The target was a DUF6988 family protein from an unclassified Sphingobium, possibly a single domain of it. Its binding site was largely helical, with a bordering loop, and combined aromatic and aliphatic side chains with polar and charged ones.

Target sequence: MDVNLSKAVERSEWVDHQLSRLIQNLELIATDRHRLAGGAFMVALDVHSAIAALTRRNNLPSAFMLSRSIWEAIVRGFWLLECASDEQIKKFIDDTSNQKTWNMIQDLEAKGSFDSDTLSSIHAHNSRRLNAMNHVGGPLLVRCNSERGIEFNFDSDEIGECLGNACANALLAALGLAQAAADEELGKAVFKVQTDAFAN

Starting sequence of the 81-residue, three-helix minibinder: MEKGGYRTSILFFRYALKRLKIIYEEHKDDPEVRKELRKQIKAAKAFLEEILKFEKDEEIIEKVKEIYEELQELEKEVKEI

The two are predicted to dock like this:
């Protein structure tokens, strides 16, 4: 593992540790909405931890395949928290929801959660690539070959991007947890983790 | 700065900026809150400045500039008594 990639893995592990410490005894607002949203944010934190561990172990296809899952957890968490009706919450509990990620993004933008078009813009930018990586698609499979034959051929920049994206999603999920708990001190602490993680 | 991931960090600061504005409006007469807000705003601006050094996508650049300008406006309010 090269020096720059090693530093990126160390940063992701440090962020994982800080967030785990900050949320250790967190209490959410005691409603189904807040507990479901909190669950989605906790899944995002877990997936980030897994991506860091898989990358350190050189399990690169696995790490890349998880990238879509963390994004979907983030979108779902904020949608459950800020947009879903009580009936839609009930459908999630009963496992009868058919809400699509794109519809959740539209609802969040209409609500003004991230402004009118930032979330959809970022989703569109990454959507095709993330889907292909998650579905064992062409972009992933091409990277399982090199000029020498069948072997993993991911470059350091792609691996760093995967780690950085997962790390950013984990920090965003922790902000979501702060909101779901109405915990202003957690929000402040998460903000500090974000700025410290990317400071020079 | 790494090229990946920072676009998602734009979402972090977009969401966080809403929180900072609420804190300011609710606590603007508290000197310790104002001091903490100045620190957070300065750190956010530094991060966004790093993004602008490397980002090539004009749509993303415009979104970063929007957040940066809002932070500058908030910073001016926080600095004034």

All structures and binding effects described here came from computation, not measurement. Each variant was compared with the template, the best design up to that point.

Judged against the starting design, mutating glycine 5 to isoleucine conferred improved predicted binding, and this variant became the template. The loop glycine had only grazed the target, and isoleucine made no steady contact. Elsewhere, binder Arg7 moved from target His125 to Ile122, while binder Ile10 and Tyr15 gained packing against target Thr118 and Gln179, respectively. The benefit was probably indirect, perhaps arising from a less flexible loop.

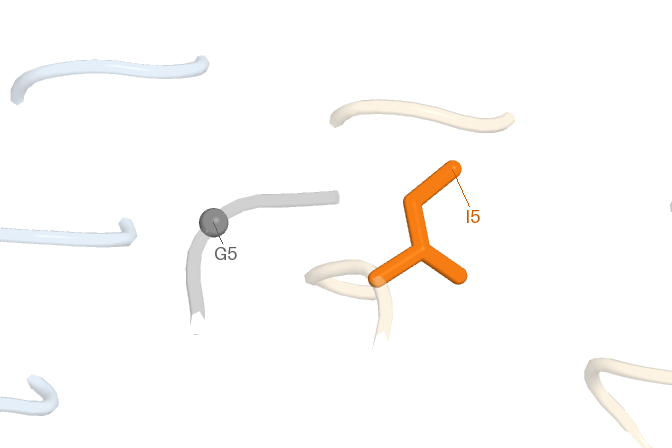
Glycine 5 to isoleucine, with the old binder laid onto the new pose and no target residue near enough to draw; close-ups show old side chains in gray, new ones in orange and target residues in blue. In every panel, a dashed line is a polar contact in that particular model; the text follows the consensus of the predictions, so the two can differ.

The modeled complex suggested that tyrosine 6 to glutamine left binding about the same. The loop tyrosine had rested on target Glu161, Gly164 and Phe198, whereas glutamine found no lasting partner. Binder Met1 took up packing against Phe198, which may have compensated. The template was retained.

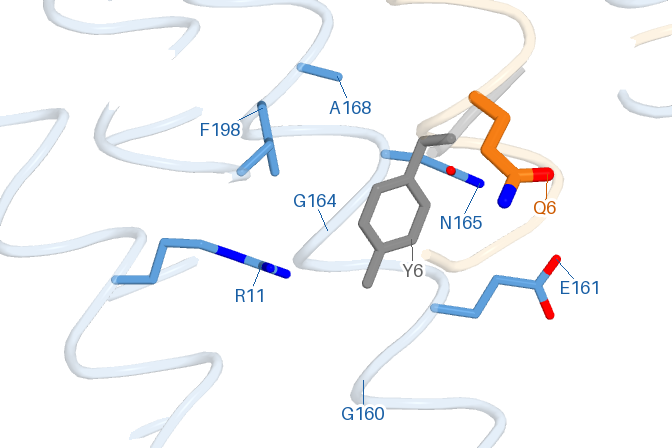
Tyrosine 6 to glutamine, with target Arg11, Glu161, Gly164 and Phe198.

Leucine 11 to isoleucine, in the binder's first helix, strongly disfavored predicted binding. Leucine had nestled among target Trp71, Phe114, Thr118, Leu119, Ile122 and Leu172, and isoleucine kept all but Thr118. Since the two are equally large and similarly hydrophobic, shape was the likely cause: isoleucine branches nearer the backbone and may have fitted this pocket poorly.

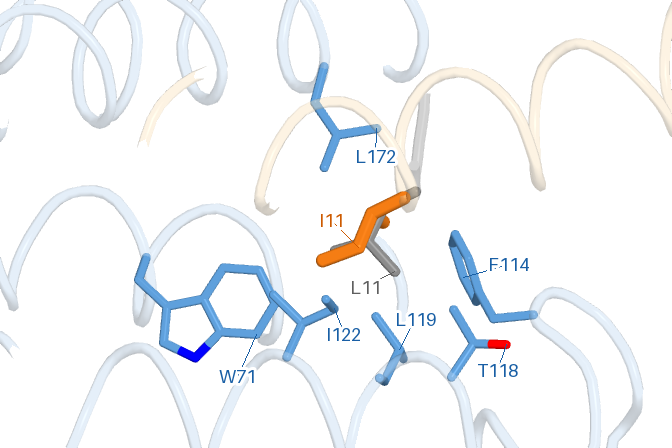
Leucine 11 to isoleucine, with target Trp71, Phe114, Thr118, Leu119, Ile122 and Leu172.

For glutamate 59 to asparagine, in the third helix, the computed verdict was destabilizing for binding. Glutamate had merely brushed target Ser121, and asparagine had no steady contact, so local interactions explained little. Farther away, binder Glu36 lost its salt bridge to target Lys188, and binder Glu66 approached the like charge of target Asp115.

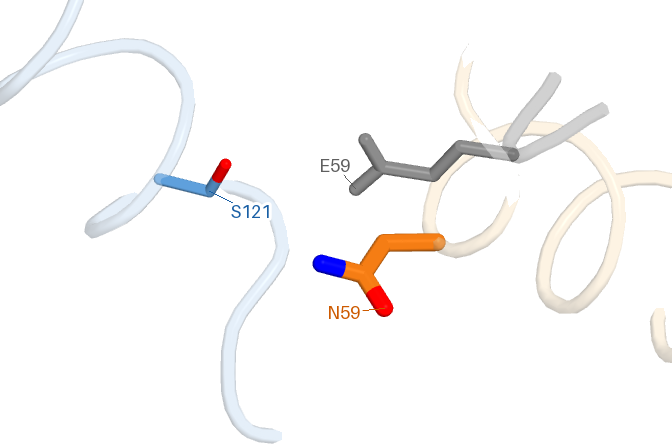
Glutamate 59 to asparagine, with target Ser121.

With arginine 19 to glutamine, the predicted interface was worse than the template's. Both side chains, projecting from the first helix, packed against target Leu175 and hydrogen-bonded to Gln179, but only arginine formed a salt bridge with Glu184. Losing the positive charge beside this acidic residue plausibly accounted for the decline.

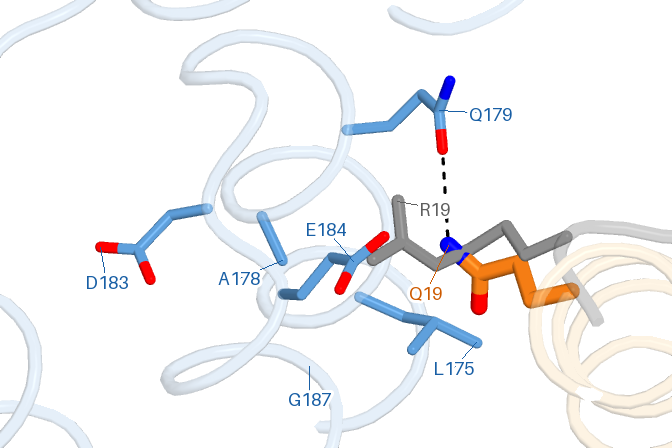
Arginine 19 to glutamine, with target Leu175, Gln179 and Glu184.

Relative to the template, arginine 7 to valine diminished predicted binding. Valine preserved arginine's packing against target Ile122 and added His125, so its own contacts did not explain the result. Valine's low helix propensity may have unsettled the start of the first helix, where binder Ile10 lost contact with target Thr118.

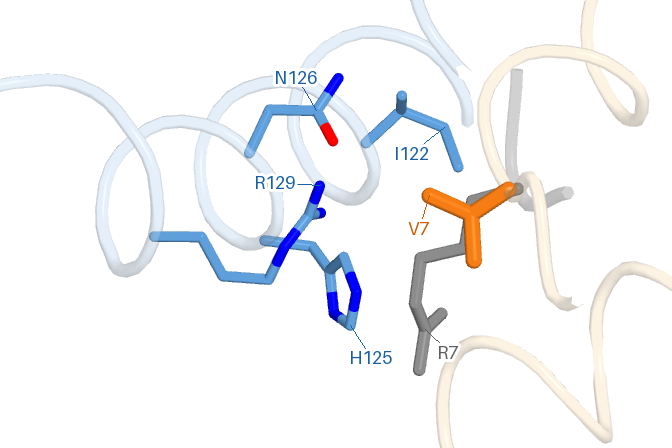
Arginine 7 to valine, with target Ile122, His125, Asn126 and Arg129.

Modeling indicated that phenylalanine 12 to leucine loosened binding greatly. From the first helix, the ring had reached target Leu171, Leu172, Leu175, Val190, Phe191 and Gln194. Leucine lost Leu175, Val190 and Phe191, and binder Tyr15 lost its hydrogen bond to target Glu82. The smaller side chain apparently left this hydrophobic pocket underfilled.

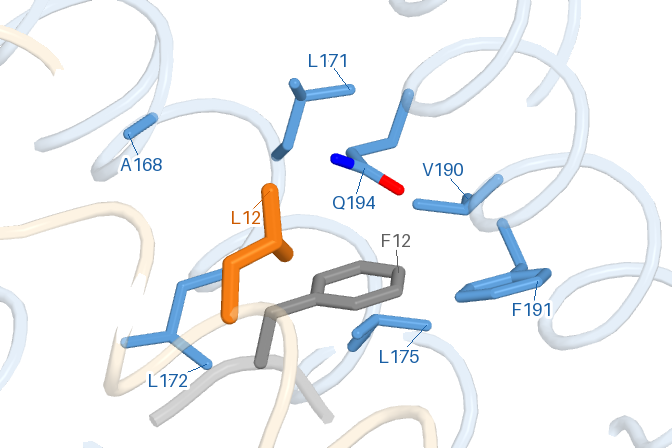
Phenylalanine 12 to leucine, with target Leu171, Leu172, Leu175, Val190 and Phe191.

Lysine 18 to serine, also in the first helix, favored predicted binding and was carried forward with Ile5. Lysine had made only glancing contact with target Ser113, whereas serine packed against it, and binder Tyr15 now did so too. A short side chain may have let the helix settle closer to this target loop.

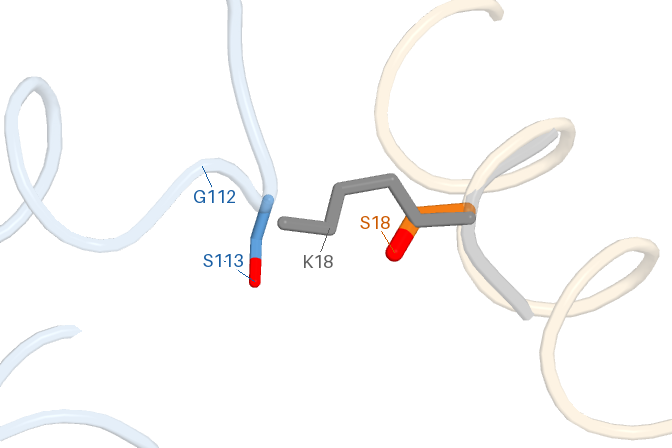
Lysine 18 to serine, with target Gly112 and Ser113.

Isoleucine 22 to glycine was computed to be strongly destabilizing for binding. Neither residue touched the target steadily, so the contacts offered no explanation. Glycine lacks a side chain and favors helices poorly, and it may have weakened the first helix or its packing within the binder.

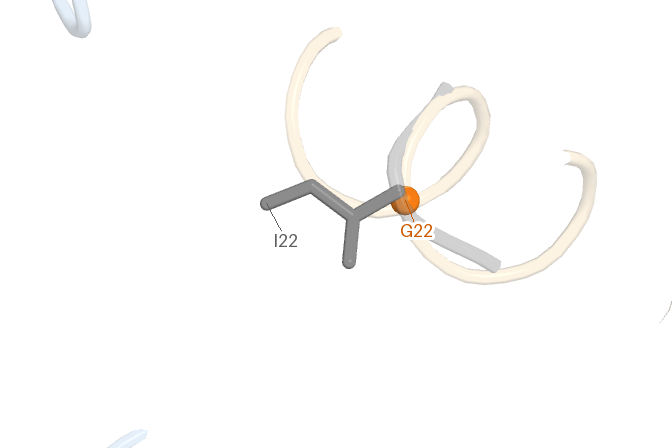
Isoleucine 22 to glycine, with no target residue near enough to draw.

The predicted interface for glutamate 50 to arginine was about equal to that of the template, which was retained. Glutamate, in the second helix, had no steady target contact, while arginine leaned on target Ala199. The reversed charge found no partner on the target, and this peripheral packing seemed to add little.

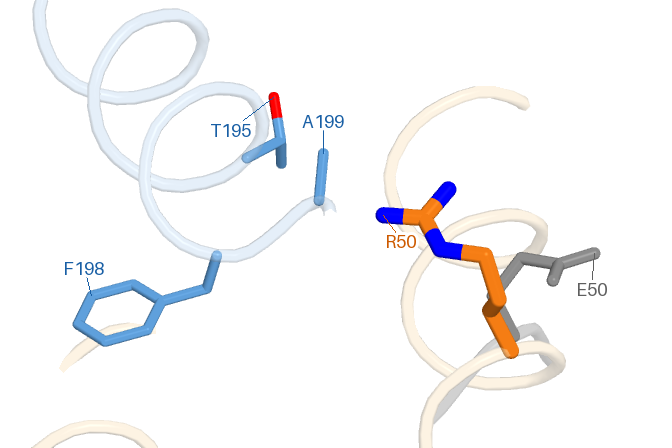
Glutamate 50 to arginine, with target Thr195, Phe198 and Ala199.

Compared with the template, tyrosine 15 to arginine conferred much weaker predicted binding. Tyrosine had hydrogen-bonded to target Glu82 while packing against it and against Phe78, Ser113, Phe114, Leu175 and Gln179. Arginine formed a salt bridge with Glu82 and a hydrogen bond to Gln179, but retained packing only with the phenylalanines. These polar gains apparently could not replace a ring in partly hydrophobic surroundings.

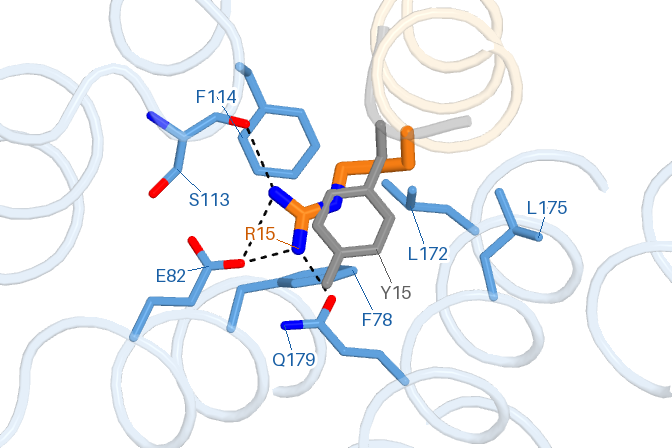
Tyrosine 15 to arginine, with target Phe78, Glu82, Phe114, Leu175 and Gln179.

The model suggested that lysine 3 to valine did not appreciably change binding, and the mutation was not kept. Lysine, in the binder's N-terminal loop, had scarcely reached target Glu161, and valine made no steady contact, so there was little to lose.

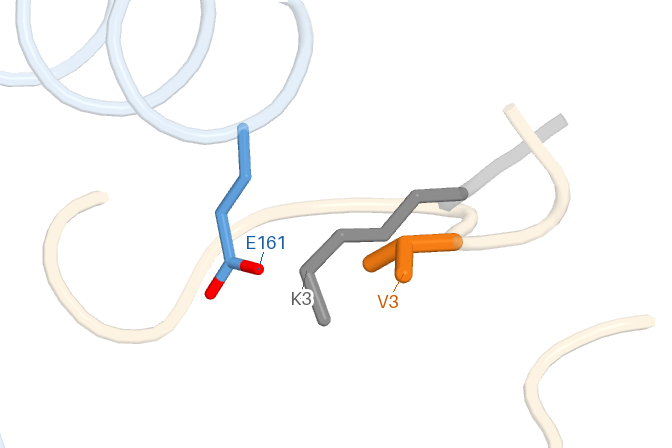
Lysine 3 to valine, with target Glu161.

Arginine 14 to leucine, in the first helix, had a roughly neutral influence on predicted binding. Leucine gave up the salt bridge to target Asp115, kept the packing against Phe114 and Asp115, and added Thr118. The extra packing may have offset the lost charge pair. The template kept arginine.

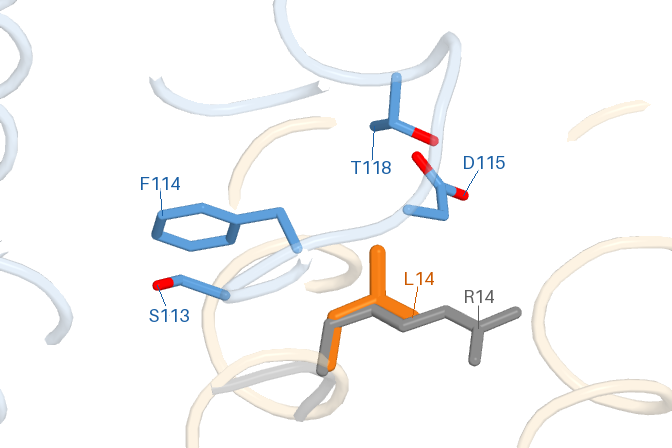
Arginine 14 to leucine, with target Phe114, Asp115 and Thr118.

For phenylalanine 12 to tyrosine, the computed effect on binding was severely destabilizing. The pose shifted, and the ring lost target Leu172, Val190 and Phe191, probably because the pocket could not accommodate a hydroxyl group. Leucine had likewise lost Val190 and Phe191, suggesting that this pocket selected for both size and a nonpolar ring.

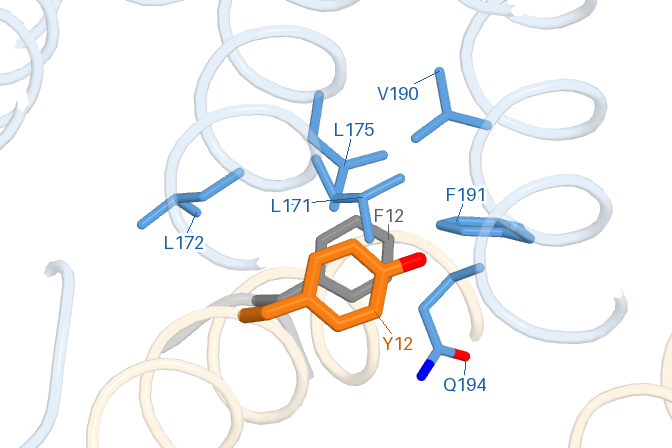
Phenylalanine 12 to tyrosine, with target Leu171, Leu172, Val190 and Phe191.

Serine 9 to leucine gave a predicted interface comparable to the template's and was not adopted. Serine, in the first helix, had lightly touched target Ala168 and Gln194, whereas leucine packed against Gln194 and Phe198. However, binder Tyr6 lost target Glu161, Gly164 and Asn165, so gains and losses may have canceled.

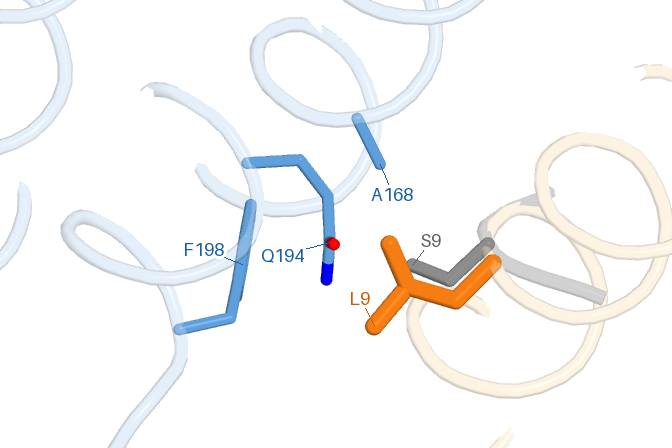
Serine 9 to leucine, with target Ala168, Gln194 and Phe198.

Judged against the template, phenylalanine 13 to asparagine improved predicted binding, and it joined Ile5 and Ser18. The ring had lain against target Phe191 and Gln194, whereas asparagine hydrogen-bonded to Gln194. Binder Phe47 now packed against Phe191, while binder Thr8 and Ser18 gained hydrogen bonds to target Asn169 and the Ser113 backbone, respectively. The smaller residue thus seemed to satisfy a polar partner while making room for another ring.

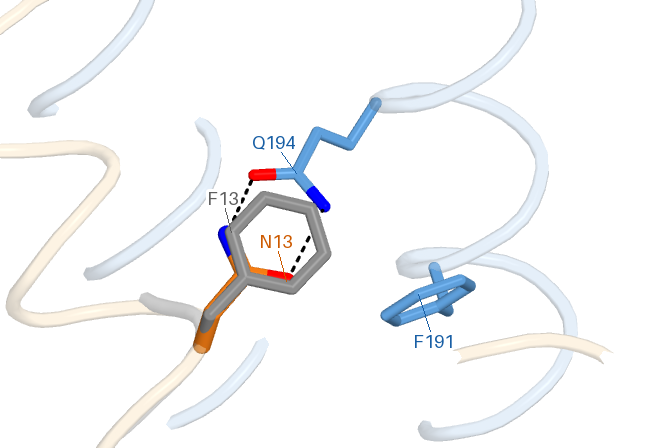
Phenylalanine 13 to asparagine, with target Phe191 and Gln194.

The modeled complex suggested that lysine 3 to tyrosine loosened binding. Lysine had only skirted target Ala199 and Asn200 in this template. Tyrosine hydrogen-bonded to target Ser121, packed against His125 and made a backbone hydrogen bond to Glu161, but binder Tyr6 lost target Arg11, Glu161 and Gly164. Because valine had been tolerated here, the cost probably came from the loop rearranging around the ring rather than from losing lysine.

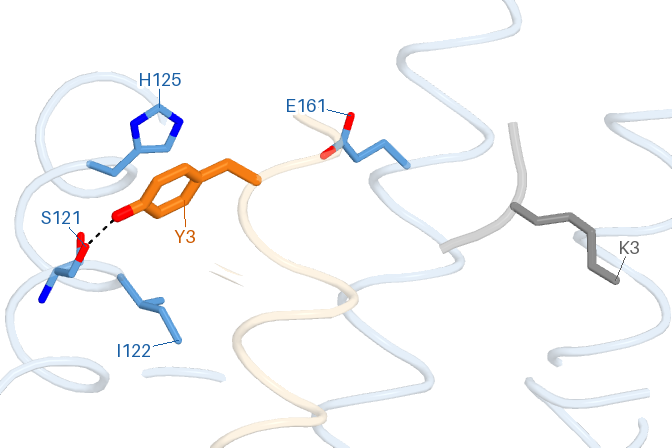
Lysine 3 to tyrosine, with the old binder laid onto the new pose, and target Ser121, Ile122, His125 and Glu161.

The best design combined glycine 5 to isoleucine, lysine 18 to serine and phenylalanine 13 to asparagine. It had a confidently modeled interface and was predicted to bind far better than the starting design.

Final sequence: MEKGIYRTSILFNRYALSRLKIIYEEHKDDPEVRKELRKQIKAAKAFLEEILKFEKDEEIIEKVKEIYEELQELEKEVKEI

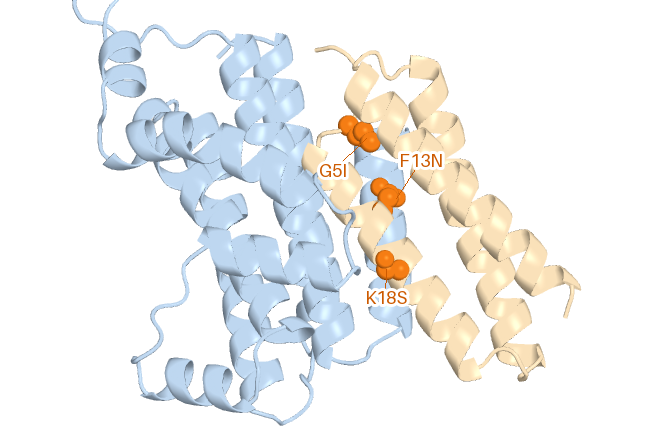
The final complex, with the target in pale blue, the binder in pale orange and side chains differing from the start as orange spheres.

Overall, the predictions favored an interface carried by the binder's first helix. Position 11 called for leucine in the pocket around target Trp71 and Phe114, position 12 for phenylalanine reaching target Val190 and Phe191, and position 15 for tyrosine, packing near target Phe78 and hydrogen-bonding to Glu82. Around these anchors, the predictions preferred a small polar residue at 13 facing target Gln194, a short one at 18 beside target Ser113, and arginine at 19 near target Gln179 and Glu184. Binder Phe47 added hydrophobic cover over target Phe191 and Phe198, and isoleucine was preferred to glycine at 5. Positions 6, 9, 14 and 50 tolerated the substitutions tried.

The predictions argued against even conservative changes at 11 and 12, arginine in place of the ring at 15, and tyrosine at 3. They also disfavored valine at 7, glycine at 22 and asparagine at 59, all residues of low helix propensity, suggesting that well-formed helices mattered even where they made little contact with the target.